# Fitting a nanobody to a bacterial 4VR domain protein

An arginine at the very end of the target's chain marks one edge of this binding site. The target is a bacterial 4-vinyl reductase (4VR) domain-containing protein, and the binder is a nanobody. Nothing here has been made or tested: the structures and the effects on binding are all predictions.

Target sequence: MADPRDMILGEIQVAASKAMGSSAGAMMRQAGLKASHKIWPELPAGLSVEEAGKIMREGISGIKGFGSFSACEEDGLVKIAFSDCYFASLSADSGQPCGQQPICYFGFGLVEETLARLTGKRTKVELISRDEANGVCHETATPR

Starting nanobody: EVQLVESGGGLVQAGGSLRLSCVASGITSDYDVMAWYRQPPGNERDWVATIDRYDEYYADSVKGRFTVSRDNAKNTLYLQMNSLEPEDTATYYCWDFDPDIWGQGTLVTVSS

The two are predicted to dock like this:
């Protein structure tokens, strides 16, 4: 049985898309950036990607049911794995493919801002692929 | 209080180009989502283009012809309009999503 909160969020996302068209993702990214400061009012700075990934993983795991985060740096590229993403349940309930909904941009903005605060590196997060069998979104953060 | 002031509108022949500017008073951030809308004479206001920190978004009717950009150091949003058509005639408005404010508009007239 669908969780009523998922249904509510799904309808809000549809309404936002209708009101803003293709700009709905932009709104969600801004919301994600603001959420970084609400989740972590204070953060250390000057950390490596690996140290930042540990802090972010711990903070995100404290939000029951939101998902699991990991990040590492390979050959100058930050690679991100986000497992058991809460937003995936919204896709299943709405009939929309996971990773293609504006709400995914909320996650991108959250990670982008939090990484910048922890590491000093300004990056753009993009979805590369989704492993549906294991429920993992593979993303990158690219310098900007 | 933040205010938005558009400029750069005017009369231009079809096929021509024009660059609109929207200067924000007060401090803005590249986190801000900003957009251009237009209102053709006697019609509803239509979305034209949006910009966020990393991406630009365009209405289908302007893709490939219009480019939105911004200069955060000058608190200025731009709309570069190329290959203008008479159907592009409208009052163009600058919009800032949060705190949800609009400029006064600048008129663009494209003659045949």
């Amino acid at each position: 049985m669908a969780d009523p909160r998922d249904m509510i969020l799904g309808e809000i996302q549809v309404a936002a898309s209708k009101a803003m068209g293709s700009s709905a993702g932009a709104m969600m990214r801004q919301a994600g950036l603001k959420a970084s400061h609400k989740i972590w009012p204070e953060l250390p700075a000057g950390l490596s990607v690996e140290e930042a990934g540990k802090i972010m993983r711990e903070g995100i795991s404290g939000i029951k049911g939101f998902g699991s985060f990991s990040a590492c740096e390979e050959d100058g590229l930050v690679k991100i794995a986000f497992s058991d993403c809460y937003f995936a349940s919204l896709s299943a309930d709405s009939g929309q493919p996971c990773g293609q909904q504006p709400i995914c941009y909320f996650g991108f903005g959250l990670v982008e801002e939090t990484l910048a605060r922890l590491t000093g590196k300004r990056t753009k997060v993009e979805l590369i692929s989704r492993d549906e069998a294991n429920g993992v979104c593979h993303e990158t953060a690219t310098p900007r | 209080e933040v205010q938005l002031v558009e400029s750069g509108g005017g009369l231009v022949q079809a096929g021509g180009s024009l660059r609109l500017s929207c200067v924000a008073s007060g401090i803005t951030s590249d986190y801000d989502v900003m957009a251009w809308y237009r209102q053709p004479p006697g019609n509803e206001r239509d979305w034209v283009a949006t910009i966020d920190r990393y991406d630009e978004y365009y209405a289908d009717s302007v893709k490939g012809r219009f480019t939105v950009s911004r200069d955060n150091a000058k608190n200025t949003l731009y709309l570069q309009m190329n290959s203008l058509e008479p159907e592009d005639t409208a009052t163009y408005y600058c919009w800032d999503f949060d705190p949800d404010i609009w400029g006064q508009g600048t008129l663009v007239t494209v003659s045949s």

Numbering runs sequentially along each chain, without an antibody scheme. Each variant is built on and compared with the parent, meaning the best design so far.

At the start, the nanobody's Val33 (CDR1), Trp95 and Phe97 (both CDR3) rest on a helical stretch of the target that includes Met20, Ala26, Met27 and Gln30. CDR2 reaches a charged region formed by the target's Arg29, Glu112, Glu113, Arg122, Lys124 and Arg144.

## 1. V33A/Y57F

V33A/Y57F is a poorer predicted binder than the starting design, which remains the parent. Val33 packs against the target's Ala26, Met27 and Gln30, whereas alanine only grazes Ala26 and Gln30. In CDR2, Phe57 keeps the tyrosine's contact with target Ala26 and adds Ser22 and Ser23.

Elsewhere, the binder's Tyr31 loses its hydrogen bonds and Asp98 its salt bridge. Reduced packing at position 33 is a plausible cause, though the two mutations are not separated.

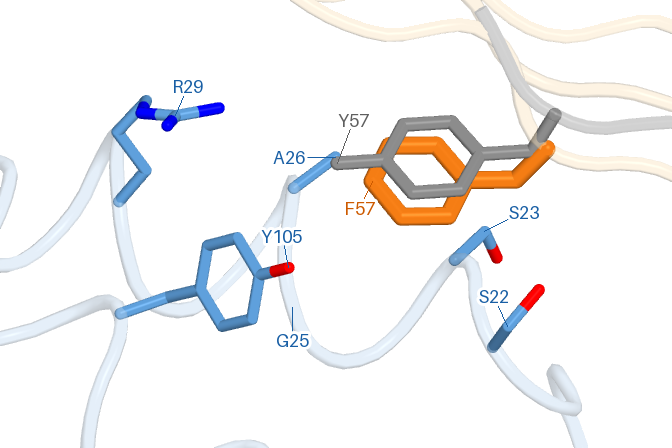
Y57F near target Ser22, Ser23 and Ala26, with the old side chain in gray, the new one in orange and target residues in blue. Here and below, any dashes link polar atoms that lie close in one sampled model; only those that persist from model to model count as bonds in the text.

## 2. Y58R

With Y58R, computed binding is about level, and the parent stays. Tyr58 in CDR2 only brushes the target's Ser22, and arginine finds no lasting partner. A side chain this peripheral probably has little to lose by changing.

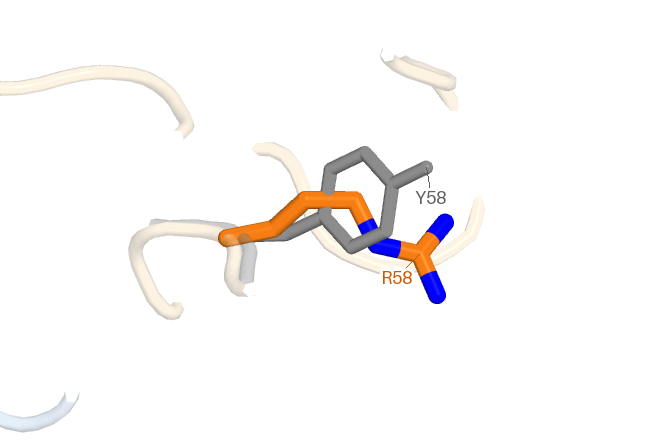
Y58R, with no target residue close enough to be drawn.

## 3. R53D

Under R53D the modelled interface deteriorates, so the mutation is dropped. Arg53 in CDR2 forms a salt bridge with the target's Glu113 and lies against Arg122, despite their like charges.

Aspartate might seem a good partner for Arg122, but it is short and would also bring negative charge toward Glu113. That explanation is tentative, because the variant has no reliable pose to inspect.

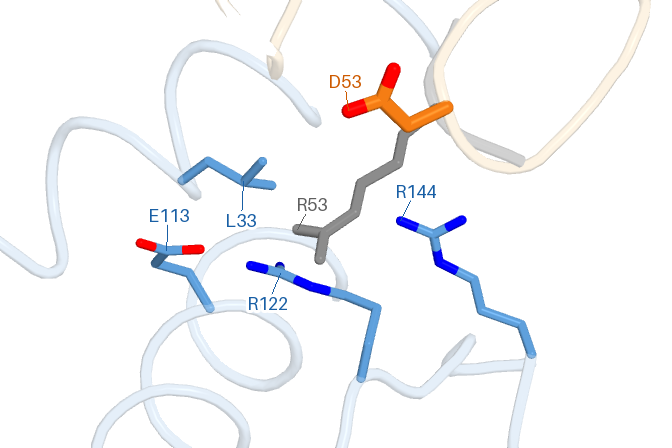
R53D with target Leu33, Glu113, Arg122 and Arg144.

## 4. V33L

V33L is a better predicted binder and becomes the parent. Leucine retains valine's contacts with the target's Ala26, Met27 and Gln30, and its extra reach brings in Met20. The framework residue Tyr37 also gains a hydrogen bond to the backbone of target Ala19.

Methionines offer a flexible, greasy surface, which the longer side chain probably fills more completely. The improvement comes even though the binder's Asp30 loses its salt bridge to target Arg122 and Tyr31 lets go of target Glu113.

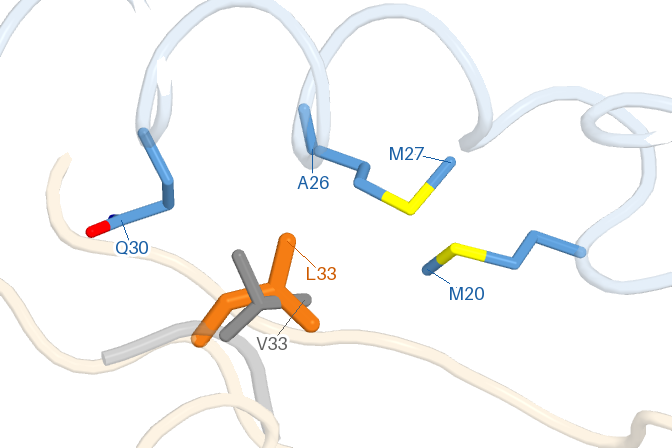
V33L among target Met20, Ala26, Met27 and Gln30.

## 5. Y54V

Computed binding goes down sharply with Y54V, and the V33L parent is kept. Tyr54 in CDR2 packs against the target's Arg29, Glu112, Thr123, Lys124 and Arg144, and hydrogen bonds to the Thr123 backbone.

Arginine and lysine have long hydrocarbon stems that can lie against an aromatic ring. Valine is probably too small to span them, and it has no hydroxyl to offer. The variant yields no dependable pose.

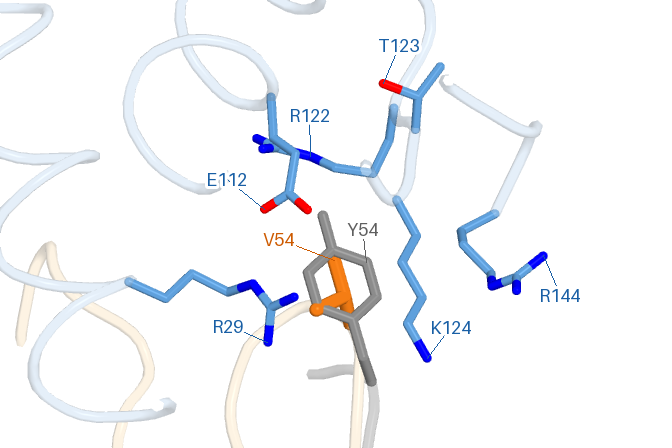
Y54V with target Arg29, Glu112, Arg122, Thr123, Lys124 and Arg144.

## 6. T50S/D98E

T50S/D98E is inferior by the score and is set aside. In CDR2, serine preserves Thr50's hydrogen bond to the target's Ser23 but, lacking the methyl group, loses the packing. In CDR3, glutamate likewise preserves Asp98's salt bridge to target Lys34 without packing against it.

Both substitutions keep the polar interaction and give up some close fit. Either could be responsible.

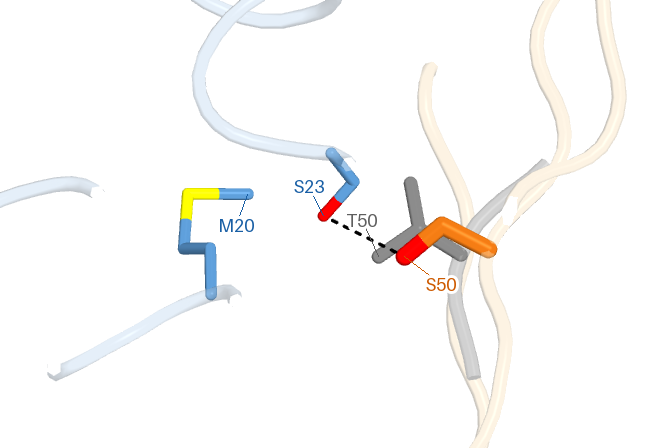
T50S beside target Met20 and Ser23.

## 7. L33V/Y58T

The modelled interface deteriorates greatly with L33V/Y58T, leaving the parent in place. Valine at binder position 33 no longer reaches the target's Met20, and Thr58 has no persistent contact. A new salt bridge from the binder's Asp55 to target Arg29 does not compensate.

Since position 58 tolerated arginine and leucine helped at 33, the reversion is the likelier cause. Threonine may still contribute.

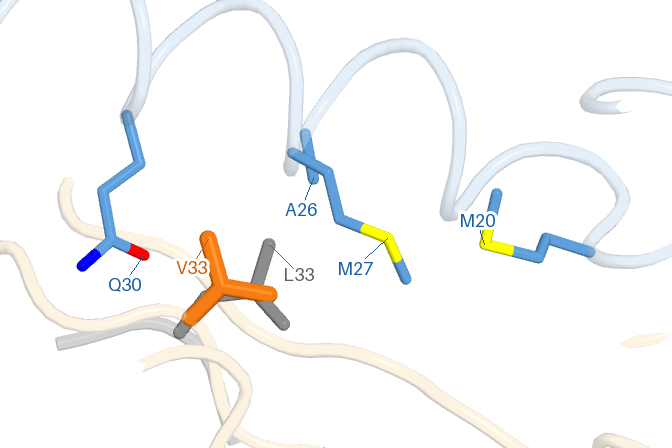
L33V with target Met20, Ala26, Met27 and Gln30.

## 8. Y54L/F97L

Y54L/F97L makes a poorer predicted binder, so neither mutation is retained. Leu54 still touches the target's Arg29, Lys124 and Arg144, and its backbone hydrogen bonds to Arg144, but it loses Glu112 and Thr123. Leu97 keeps Phe97's contact with target Gln30 and loses Met27.

The shrinking footprint at 54 agrees with the valine result, suggesting that this spot prefers a broad ring. The share due to F97L is unresolved.

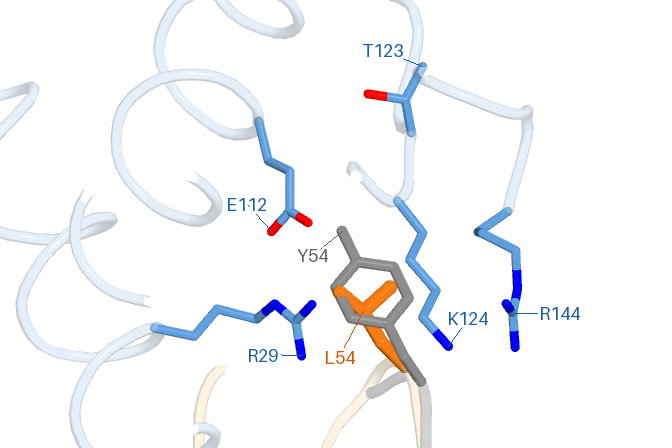
Y54L with target Arg29, Glu112, Thr123, Lys124 and Arg144.

## 9. R53D/D55W

For R53D/D55W, computed binding falls a long way, and the parent is unchanged. In that parent, Arg53 lies against the target's Arg122, while Asp55 in CDR2 forms a salt bridge with target Lys124.

Tryptophan cannot supply that charge pairing, and Asp53 was already unfavorable alone. The two costs may add up, but no trustworthy pose is available to confirm it.

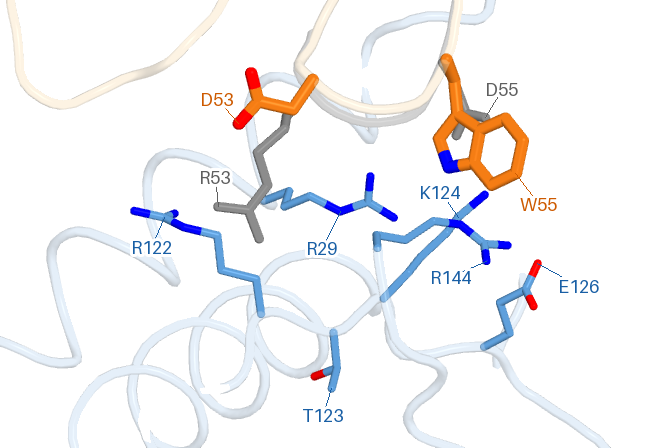
R53D/D55W laid onto the earlier design's pose, near target Arg29, Arg122, Lys124, Glu126 and Arg144.

## 10. R53Q/Y54W

With R53Q/Y54W the modelled interface improves, and this variant takes over as parent. Neutral Gln53 removes the positive charge next to the target's Arg122 while making only light contact itself. Trp54 covers everything tyrosine did and extends to Arg122.

The hydrogen bond to the target's Thr123 backbone gives way to one with Glu112, a natural acceptor for the indole NH. The Trp54 backbone also bonds to target Arg144, which gains a salt bridge with the binder's Asp55. Relief of repulsion and a larger ring both make chemical sense, but neither can be credited alone.

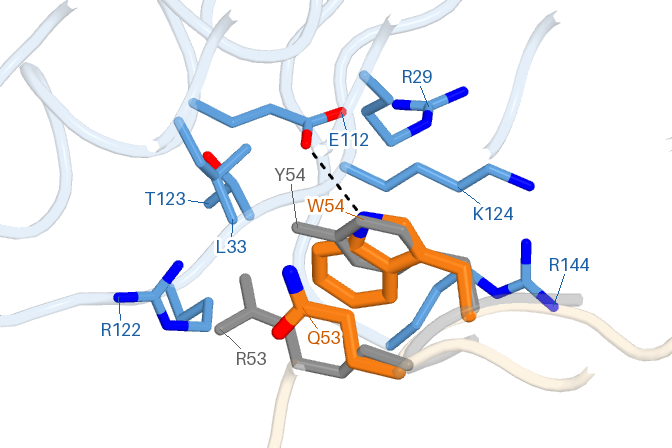
R53Q/Y54W among target Arg29, Glu112, Arg122, Thr123, Lys124 and Arg144.

## 11. T50V/F97W

By the score, T50V/F97W is inferior, and it is not carried forward. Valine has threonine's shape and still packs on the target's Ser23, but cannot hydrogen bond to it. Trp97 touches target Met27 and Gln30 just as phenylalanine does, so the added bulk finds no new partner.

The binder also loses Tyr37's bond to target Ala19 and Trp95's contact with target Met20. The missing hydroxyl or the bigger ring could have disturbed this end of the interface.

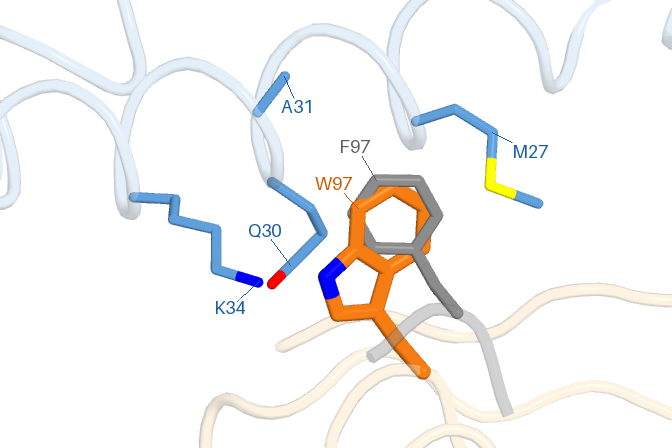
F97W with target Met27, Gln30, Ala31 and Lys34.

## 12. Y31W/D52Y

Computed binding goes down with Y31W/D52Y, so the parent stands. In CDR1, Trp31 still packs against the target's Leu33 and Arg122, but Tyr31's backbone hydrogen bond to target Gln30 is gone. In CDR2, Tyr52 settles onto target Ala26, Arg29 and Gln30, which aspartate only skims.

Meanwhile, Trp54 loses target Arg29 and Glu112, including its hydrogen bond. The new ring at 52 may be gaining contact at its neighbor's expense.

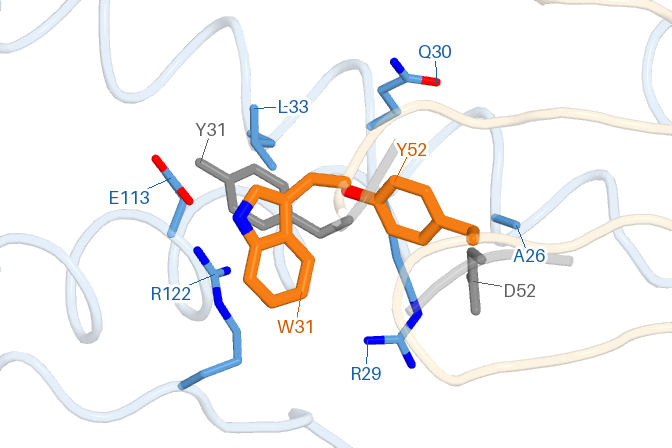
Y31W/D52Y with target Ala26, Arg29, Gln30, Leu33 and Arg122.

## 13. D32N

D32N is about equal by the score and is not adopted. Aspartate and asparagine at this CDR1 position both make only marginal contact with the target's Gln30. Removing the charge appears to matter little by itself.

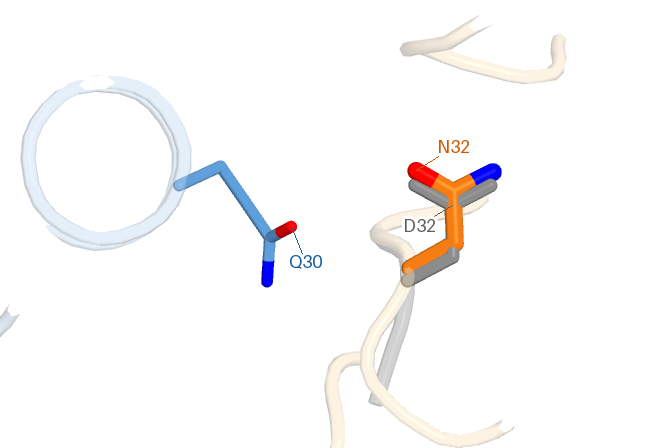
D32N beside target Gln30.

## 14. Y31W/F97L

Y31W/F97L leaves computed binding essentially unchanged, and the parent is retained. This time Trp31 keeps the backbone hydrogen bond to the target's Gln30 and the packing on Arg122, though it loses target Leu33. Leu97 again touches Gln30 without Met27.

Tolerance of this pair suggests that D52Y and Y54L were the more damaging halves of variants 12 and 8.

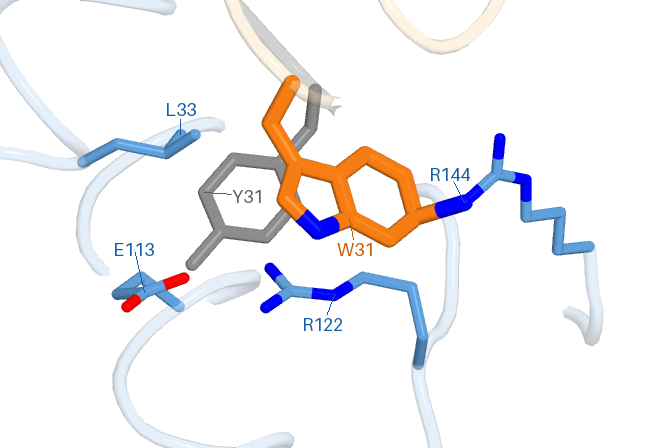
Y31W near target Leu33, Glu113, Arg122 and Arg144.

## 15. Y31S

Y31S is neither a better nor a poorer predicted binder, so the parent stays. Serine makes no sustained contact, giving up Tyr31's packing on the target's Leu33 and Arg122 and its backbone bond to Gln30. The salt bridge from the binder's Asp55 to target Arg144 also disappears.

Those interactions seem dispensable here. A residue can look well engaged and still add little to predicted binding.

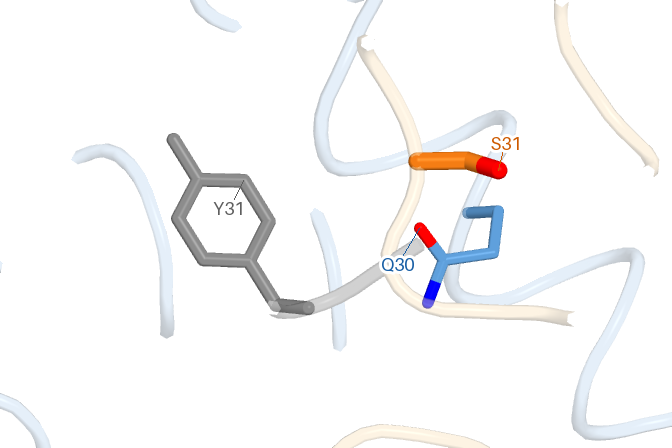
Y31S near target Gln30, with the old binder laid onto the new pose.

## 16. D32N/P99D

Computed binding goes up with D32N/P99D, which becomes the parent. Asn32 still only brushes the target's Gln30, and neither proline nor aspartate at CDR3 position 99 holds a steady contact.

The changes appear elsewhere. The binder's Asp98 trades its salt bridge with target Lys34 for packing and a hydrogen bond with Gln30, and Gln53 gains a hydrogen bond to target Arg122. Since D32N alone made no difference, P99D or the combination is implicated. Removing proline may let CDR3 settle differently, although direct contacts do not explain the gain.

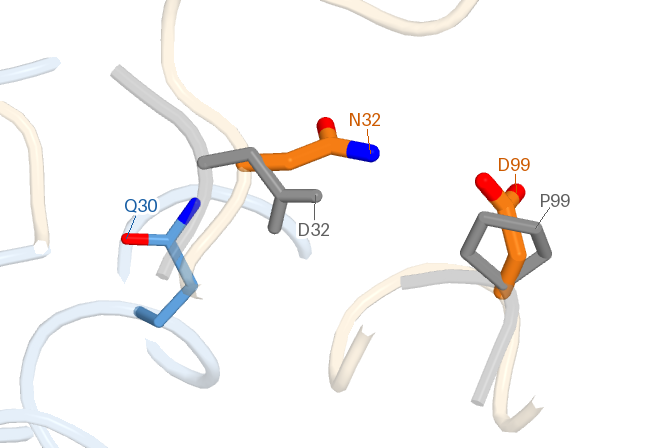
D32N/P99D with target Gln30.

## 17. Y58L/F97M

The modelled interface holds steady with Y58L/F97M, and the parent is kept. Leu58 grazes the target's Ser22 as tyrosine does. Met97 reproduces phenylalanine's packing on target Met27 and Gln30, suggesting that a flexible hydrophobic chain can stand in for the ring.

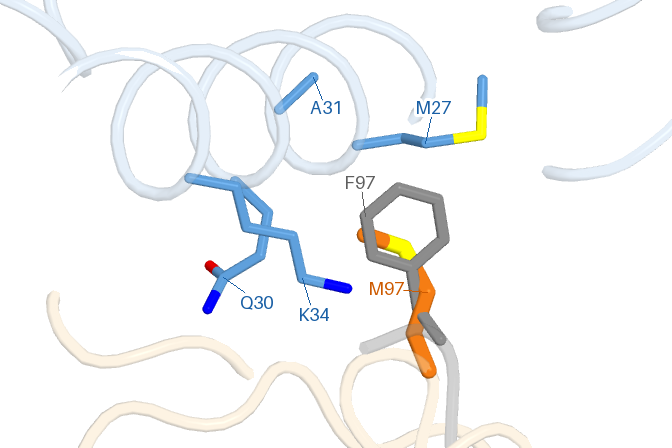
F97M with target Met27, Gln30, Ala31 and Lys34.

## 18. L33V/W54Y

L33V/W54Y is a much poorer predicted binder and is discarded. The binder's Val33 loses target Met27. Tyr54 loses target Arg122 and swaps the hydrogen bond with Glu112 for the earlier one with the Thr123 backbone.

The binder's Tyr37 and Trp95 also release target Ala19 and Met20, respectively. New salt bridges from Asp52 and Asp55 to target Arg29 do not rescue the variant. The result fits a preference for the larger side chains, without showing how the cost divides between them.

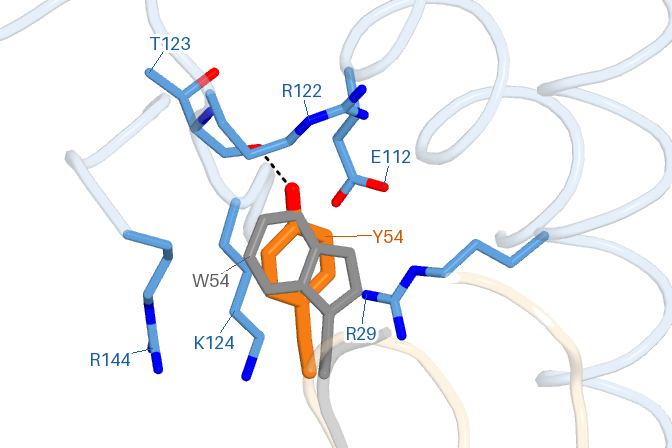
W54Y with target Arg29, Glu112, Arg122, Thr123, Lys124 and Arg144.

## The resulting design

The best design overall is variant 16, carrying D32N/V33L/R53Q/Y54W/P99D relative to the start. It is a far better predicted binder, and its interface is modelled with confidence.

Final nanobody: EVQLVESGGGLVQAGGSLRLSCVASGITSDYNLMAWYRQPPGNERDWVATIDQWDEYYADSVKGRFTVSRDNAKNTLYLQMNSLEPEDTATYYCWDFDDDIWGQGTLVTVSS

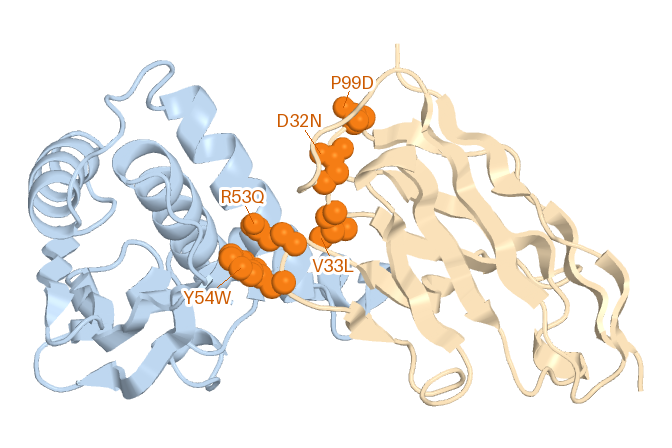
The whole final complex, with the target in pale blue, the binder in pale orange and side chains that differ from the start as orange spheres.

## What this target wants from a binder

The predictions favor close packing at two places. Binder position 33 does best with leucine against the target's Ala26, Met27 and Gln30, with Trp95 covering target Met20. Position 54 favors a large aromatic among target Arg29, Arg122, Lys124 and Arg144, and the best design uses tryptophan, which also hydrogen bonds to Glu112.

Around these, the favored arrangement has neutral Gln53 beside target Arg122, Asp55 paired with target Lys124, and Thr50 both packing on and bonding to target Ser23. Phenylalanine or methionine suits position 97, leucine appears tolerable there, and Asn32 with Asp99 helps indirectly. Much of this evidence comes from paired mutations. Positions 31 and 58 look permissive.

The computed results argue against small side chains at 33, aliphatic ones at 54, aspartate at 53 and, less certainly, bulky rings at 52 or 55. They favor preserving the packing at 33 and 54 over collecting extra salt bridges.